The starting design is a 76-residue minibinder modelled against an SseB family protein from Micrococcales.

Target sequence: MTEVNAGALEDAGDGAAARPGASASHEDAPAPSETDRLAAQVTGPEDQVGMTALWRLTMGLDHWWFVAVGEQGNESPAAAEIEGQLMLLTFTNSERARDFAVQQEMIAATDDLNAIALPPAEVVASSGSYLSASIAGLMFDPHISGFFIPSEQLPVVWDAVTSTRDTDEDDD

Starting binder sequence: PSFRLLELLGPFAPGVEPAVYRLRPGSDEPELIEVIPREAGPFRARPLPLSRRFAARRIVERFRERRERFAAFFRR

Computed backbone of the complex, before any changes:
Amino acid sequence: MTEVNAGALEDAGDGAAARPGASASHEDAPAPSETDRLAAQVTGPEDQVGMTALWRLTMGLDHWWFVAVGEQGNESPAAAEIEGQLMLLTFTNSERARDFAVQQEMIAATDDLNAIALPPAEVVASSGSYLSASIAGLMFDPHISGFFIPSEQLPVVWDAVTSTRDTDEDDD
Amino acid sequence: PSFRLLELLGPFAPGVEPAVYRLRPGSDEPELIEVIPREAGPFRARPLPLSRRFAARRIVERFRERRERFAAFFRR
């Protein structure tokens, strides 16, 4: 149910001017995002400029999204064990969480998805709990860019990119 | 297996109450449906039924490359 453009004749006077999902973006071709571009530009662990740009954007998002599983009132985030490491599956927007769930056949393409949203600050504040539970890290947009942060790095990176300590404005 | 979906039971965000949204197909407007109460206690991981196909292989390959590329941490 991702195609709505073909019905352009339908906006003729029926008052559907504010149609949700009017852009029929392809569910199997997720919309480009700045996180994808910045993640692709990080050249390796020594690329402090690229890492700072990526994480400043990512930590500045309004919410981080998670696929919710379980019954109402007791929802839990989906995670994955990947090569023996427990990873929290994290999404930079709600559409990507839904796309992932469809891709992994957790839901059908026509189903609603329940998702959990948290501000990044609240996830960062929970890093100690993740470490105690042997959660190795967070993998963002695993079906697209798949960038990663170890659990122990959450507060370090948060402090580095949300403080105003990085004030060198003329390195282009 | 090299990839296994899990449900993470326990205090996902012990300092806060996470918001749960309904995400409808074709809509870009998430609908808030509840707020999960704070929990205490240990984390537990419970397997989900495995239902993916080839997408998991790509995720595993991406994880291997990304983990190395993003392994560095900022100095404090």

Two binder strands pair with target strands through backbone hydrogen bonds, the first along target P77 to E83 and the second along target L113 to A117. Between them, binder F12 rests in a hydrophobic patch, while a binder helix and its tail cover target M139, F148 and M51.

Every structure and binding outcome here is computed, not measured. Each mutant is compared with the baseline, the best design so far. Residues belong to the binder unless labelled as the target's.

## Mutant 1

The replacements are F12→H + V20→L + I59→L. F12 lies among target F66, L88, L118 and Y130, V20 touches target E75, and I59 meets target F100 and P142. The prediction is a loss in affinity.

Both leucines keep the old contacts, but H12 only grazes target E122 and the binder shifts. Vacating the hydrophobic patch is the likeliest cost.

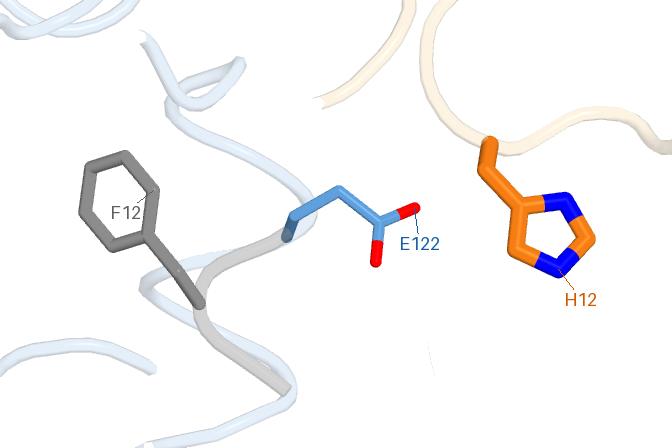
F12→H near target E122, with the old binder overlaid on the new pose, the old side chain gray, the new orange and the target blue. Here and below, any dashes link polar atoms that lie close in one sampled model; a bond that most other predictions lack is treated as absent in the text.

## Mutant 2

In R24→T + P30→D + F74→Y, the arginine skims target R98 and D112, the proline touches target W65, and the phenylalanine contacts target M51, V157 and A160. With these replacements, predicted binding falls.

T24, D30 and Y74 hydrogen-bond to target D112, S94 and T52 respectively, and Y74 leaves target M51. The new bonds may not repay the cost of stripping water from polar groups.

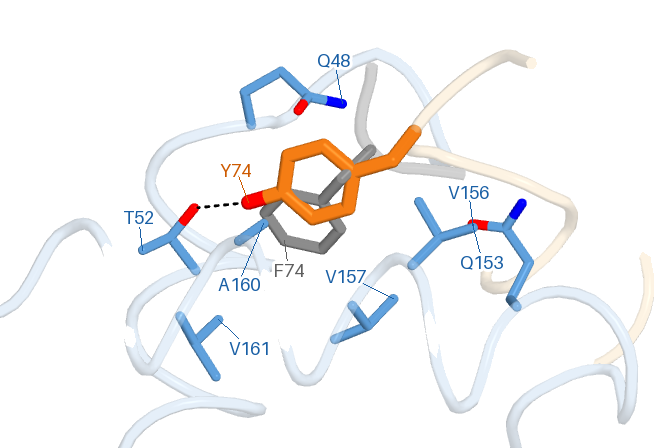
F74→Y with target T52, Q153, V157 and A160.

## Mutant 3

A13→V + A19→F + V20→K alters residues that touch target L118, the backbone of target A117, and target E75 respectively. The computed verdict is strongly destabilizing for binding.

K20 gains a salt bridge to target E75 and F19 keeps its backbone bond, but E34 and I36 lose contacts with target G73 and E75. These changes do not clearly explain so large a drop.

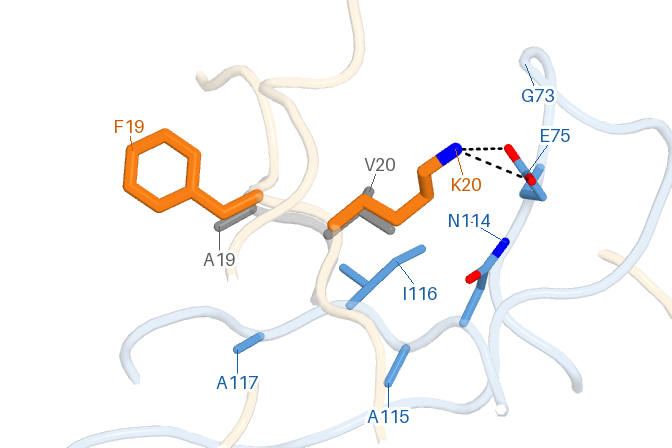
V20→K and A19→F with target E75, N114 and A117.

## Mutant 4

Next is R4→T + E7→D + F70→Q. R4 forms a salt bridge with target E81, E7 touches target V69, and F70 nestles among target V42, M51, L54, F147 and F148. The binder is expected to lose affinity relative to the baseline.

T4 retains only the backbone bond, D7 still reaches target V69, and Q70 keeps just target M51 and F148. Lost charge pairing and reduced hydrophobic burial could both contribute.

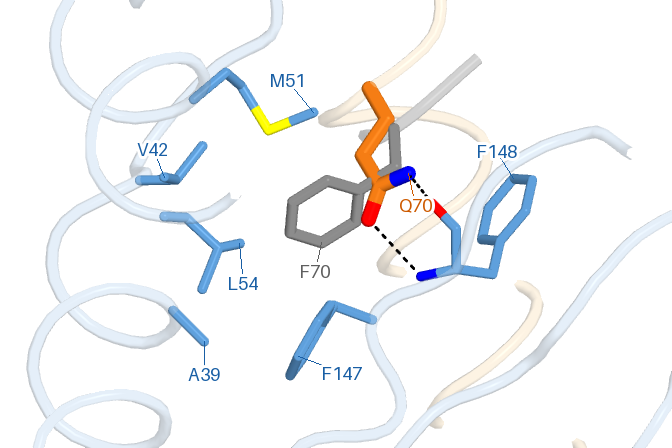
F70→Q with target V42, M51, L54, F147 and F148.

## Mutant 5

In L9→E + P18→L + A56→G, the proline rests on target L118, while L9 and A56 only brush target S76 and Q104. The computed call is favorable, and all three replacements enter the baseline.

L18 spans target I116 and L118, and nearby A13 gains a backbone hydrogen bond to target S126. E9 and G56 make little contact. Leucine plausibly suits a strand better than proline and covers more hydrophobic surface, though its effect is not isolated.

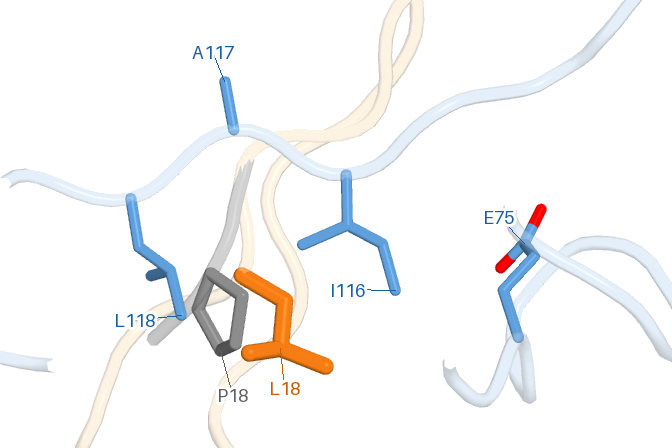
P18→L with target I116, A117 and L118.

## Mutant 6

The replacements are S2→K + Y21→F + E34→H. S2 pairs with the backbone of target E83, Y21 lies against target W65 and A117, and E34 bonds to target G73 near the like charge of target E75. This mutant is predicted to perform far worse than the baseline.

K2 and F21 preserve their contacts, and H34 even adds a hydrogen bond to target E75. The contacts leave the result unexplained.

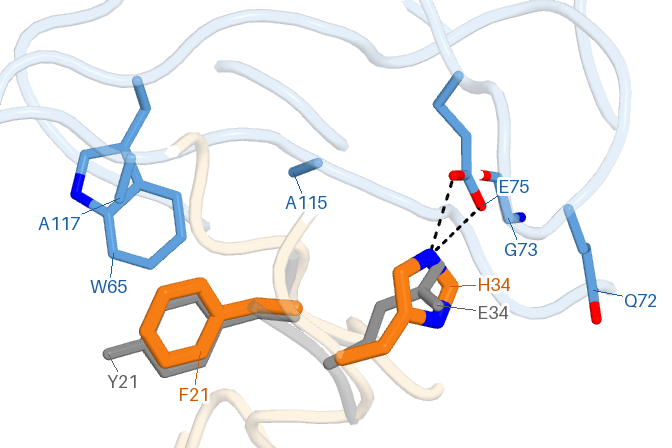
Y21→F and E34→H with target W65, G73, E75 and A117.

## Mutant 7

Consider L5→F + I59→E + F63→I + A71→M. L5 touches target F100 and M106, I59 and F63 cover the surface around target M139, and A71 has no steady partner. A loss in affinity is predicted.

F5 and M71 gain contacts, but E59 disengages and I63 loses target M87. A charge and a smaller side chain probably fit this nonpolar surface poorly.

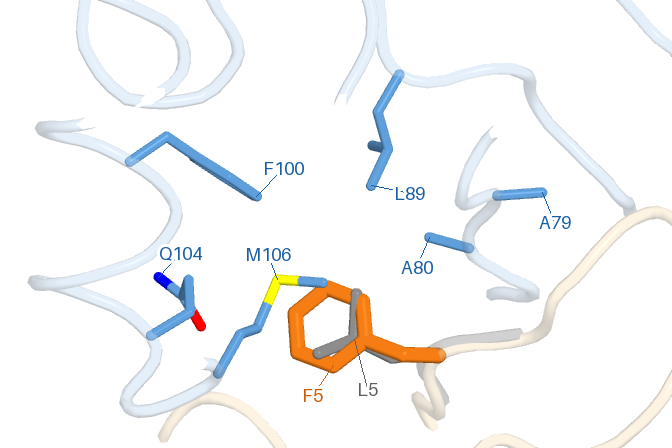
L5→F with target L89, F100, Q104 and M106.

## Mutant 8

In L6→Q + E9→A + A19→S, the original L6 and A19 make backbone bonds to target A79 and A117, and E9 skims target S76. With these changes, modelled binding falls sharply.

Both bonds survive, and Q6 adds contact with target A79, A80 and L86. Placing an amide against nonpolar residues may be costly, but the contacts show no clear cause.

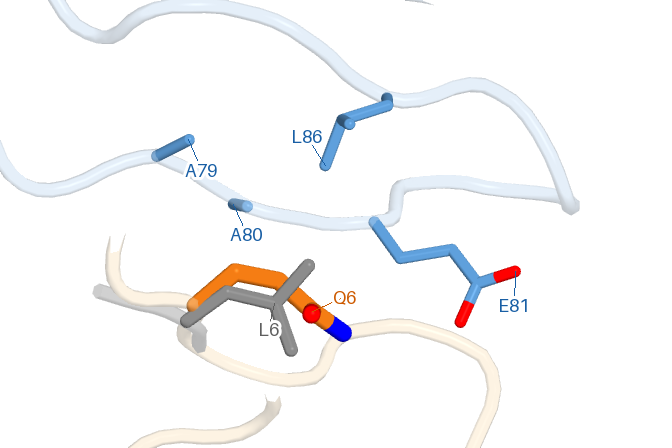
L6→Q with target A79, A80, E81 and L86.

## Mutant 9

Here the set is S2→A + I59→V + R66→N + F73→W. S2 pairs with target E83, and I59 touches target F100, M139 and P142. R66 bonds to the backbone of target S145, and F73 meets target M51, T52 and V157. The computed verdict is stabilizing for binding, and all four join the baseline.

W73 lies against target M51, W55 and V157. N66 bonds to the backbones of target S145 and G146 and touches target F148. A2 keeps its pairing, and V59 gives up target F100. The larger ring and the short amide are both plausible contributors.

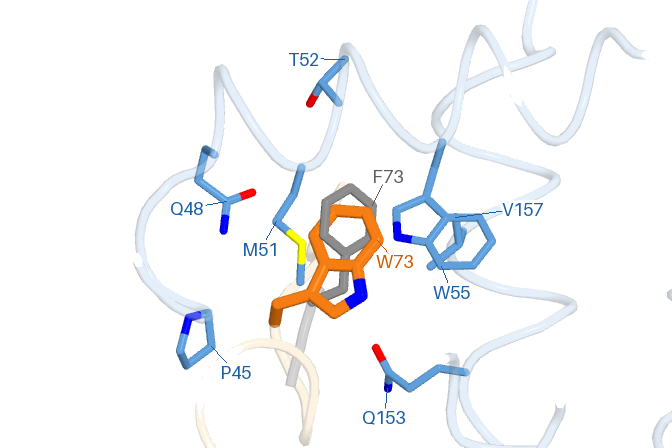
F73→W with target M51, T52, W55 and V157.

## Mutant 10

In L6→F + E7→A + A72→G, the leucine pairs with target A79, the glutamate touches target V69 and hydrogen-bonds to target S76, and the alanine is peripheral. Affinity is expected to drop far below the baseline's.

F6 adds contact with target L86, but A7 loses the hydrogen bond. The A2 backbone pairing and R4 salt bridge also disappear, suggesting a loosened first strand.

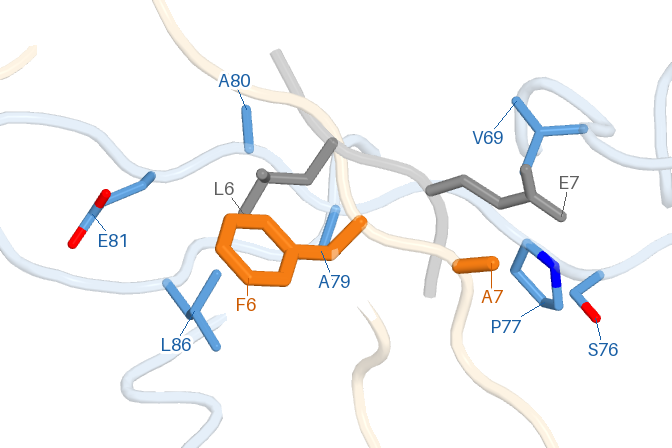
L6→F and E7→A with target V69, S76, A79 and L86.

## Mutant 11

The replacements are F3→H + E9→N + Y21→V + R58→T. F3 covers target A80 and I82, E9 grazes target S76, Y21 contacts target W65 and A117, and R58 touches target H143. The computed call is strongly unfavorable.

H3, N9 and T58 find no steady partners, and V21 loses target A117. The binder shifts and sheds its backbone bonds to target E81 and E83, perhaps because F3 normally holds that strand end down.

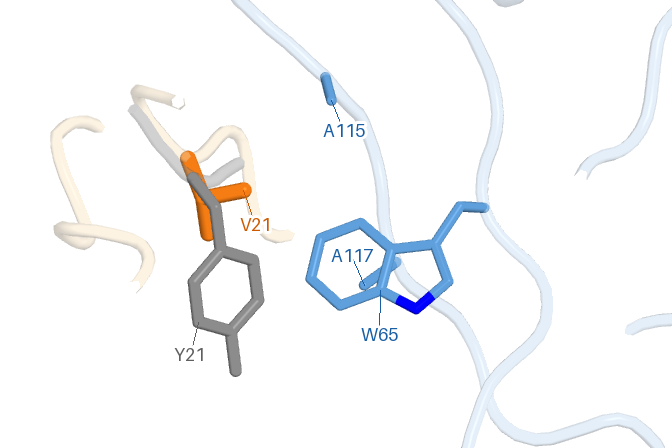
Y21→V with target W65, A115 and A117.

## Mutant 12

In L6→F + G10→R + R52→N, only the leucine starts with a steady contact, its backbone bond to target A79. The mutant is predicted to perform about on par with the baseline, which is retained.

F6 rests on target A79, E81 and L86, while R10 and N52 remain largely free. Phenylalanine thus seems tolerated here, pointing to E7→A or A72→G as the problem in mutant 10.

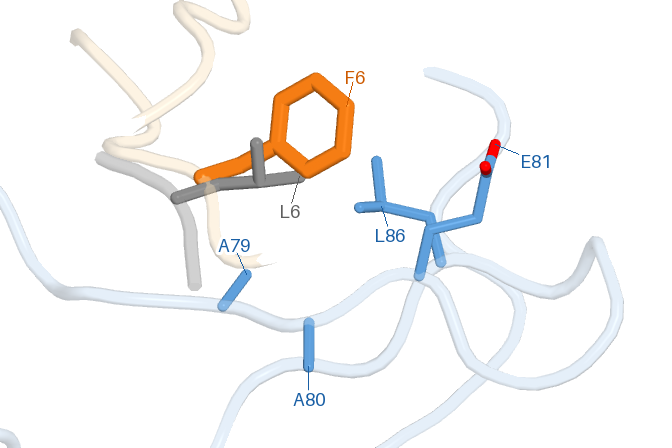
L6→F with target A79, E81 and L86.

## Mutant 13

Next is F12→Q + P25→I + S51→Q + N66→T. F12 occupies its hydrophobic patch, P25 touches target R98, T110 and D111, S51 bonds to target E105, and N66 to target S145 and G146. The prediction is a large loss in affinity.

Q12 hydrogen-bonds to target Y130 but abandons target F66, P77 and L88, and the other three also lose contacts. As with histidine, a polar residue appears unable to replace the phenyl ring.

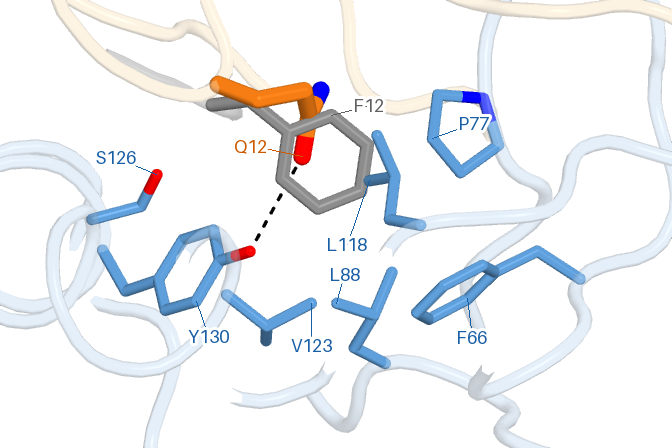
F12→Q with target F66, P77, L88, L118 and Y130.

## Mutant 14

In L6→Q + L18→M + P25→N, L6 pairs with target A79, L18 spans target I116 and L118, and P25 meets target R98, T110 and D111. With these replacements, predicted binding falls steeply.

Q6 loses its pairing, M18 loses target L118, and N25 loses target D111. Weakening along both strands may add up.

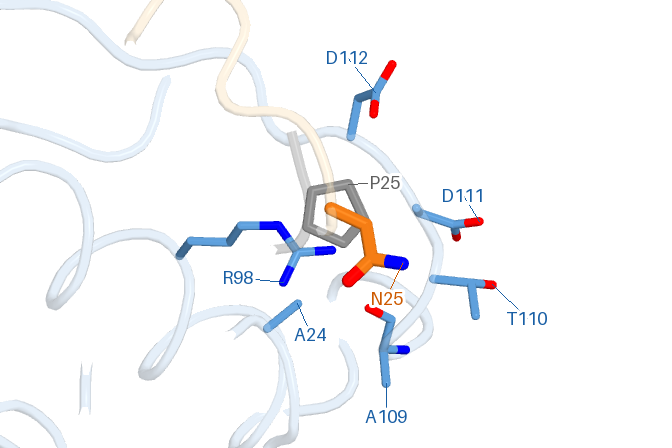
P25→N with target R98, T110 and D111.

## Mutant 15

Consider L6→V + L18→F + I36→V + W73→S. The leucines sit as just described, I36 touches target G73 and E75, and W73 covers target M51, W55 and V157. The computed verdict is strongly destabilizing for binding.

V6 and F18 keep their partners, V36 nearly loses contact, and S73 makes only backbone hydrogen bonds to target Q48 and Q153. Uncovering the tryptophan's hydrophobic site is probably part of the cost.

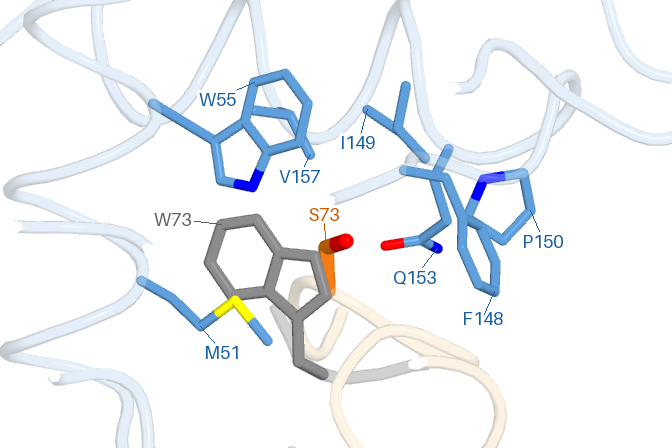
W73→S with target M51, W55, Q153 and V157.

## Mutant 16

In F3→T + A19→D + P25→N, F3 covers target A80 and I82, A19 pairs with target A117, and P25 meets target R98, T110 and D111. The binder is expected to show much lower affinity than the baseline.

D19 stays paired, N25 again loses target D111, and T3 disengages. Backbone bonds to target E81 and E83 vanish as in mutant 11, supporting an anchoring role for F3.

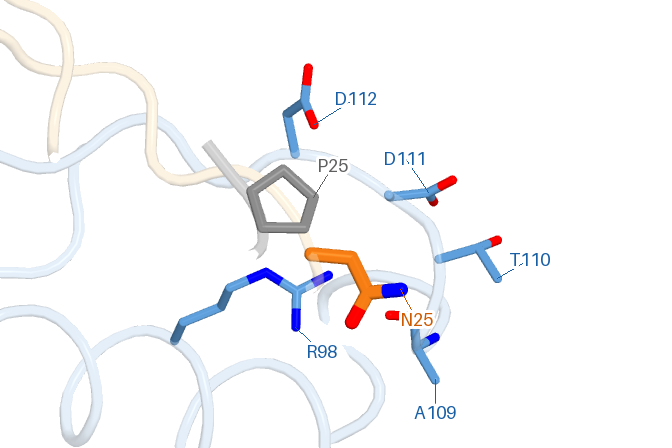
P25→N with target R98, T110, D111 and D112.

## The resulting design

The best design is mutant 9, which carries S2→A + L9→E + P18→L + A56→G + I59→V + R66→N + F73→W. It is predicted to bind far better than the start, with a confidently modelled interface.

Final binder sequence: PAFRLLELEGPFAPGVELAVYRLRPGSDEPELIEVIPREAGPFRARPLPLSRRFAGRRVVERFRENRERFAAWFRR

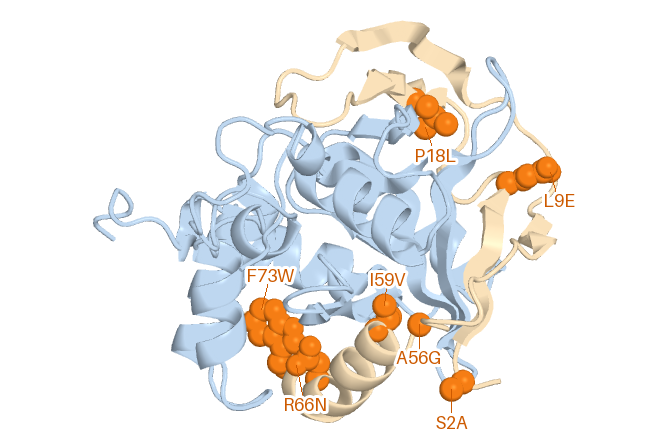
The final complex, with the target pale blue, the binder pale orange and side chains that differ from the start as orange spheres.

## What the target wants

Because replacements come in groups, preferences at single positions are inferences. The predictions favor two paired strands secured by hydrophobic side chains: F3 on target A80 and I82, F12 among target F66, L88 and Y130, L18 across target I116 and L118, and Y21 on target W65, with proline kept at 25. Along the helix and tail they favor a nonpolar residue at 59 and aromatic rings at 63, 70, 73 and 74, with tryptophan at 73 reaching target W55.

Polar side chains are favored where they have specific partners: R4 with target E81, E7 with target S76, and N66 with the backbone of target S145 and G146. The predictions argue against loosening the first strand or putting polar residues at the hydrophobic anchors, even when doing so adds hydrogen bonds.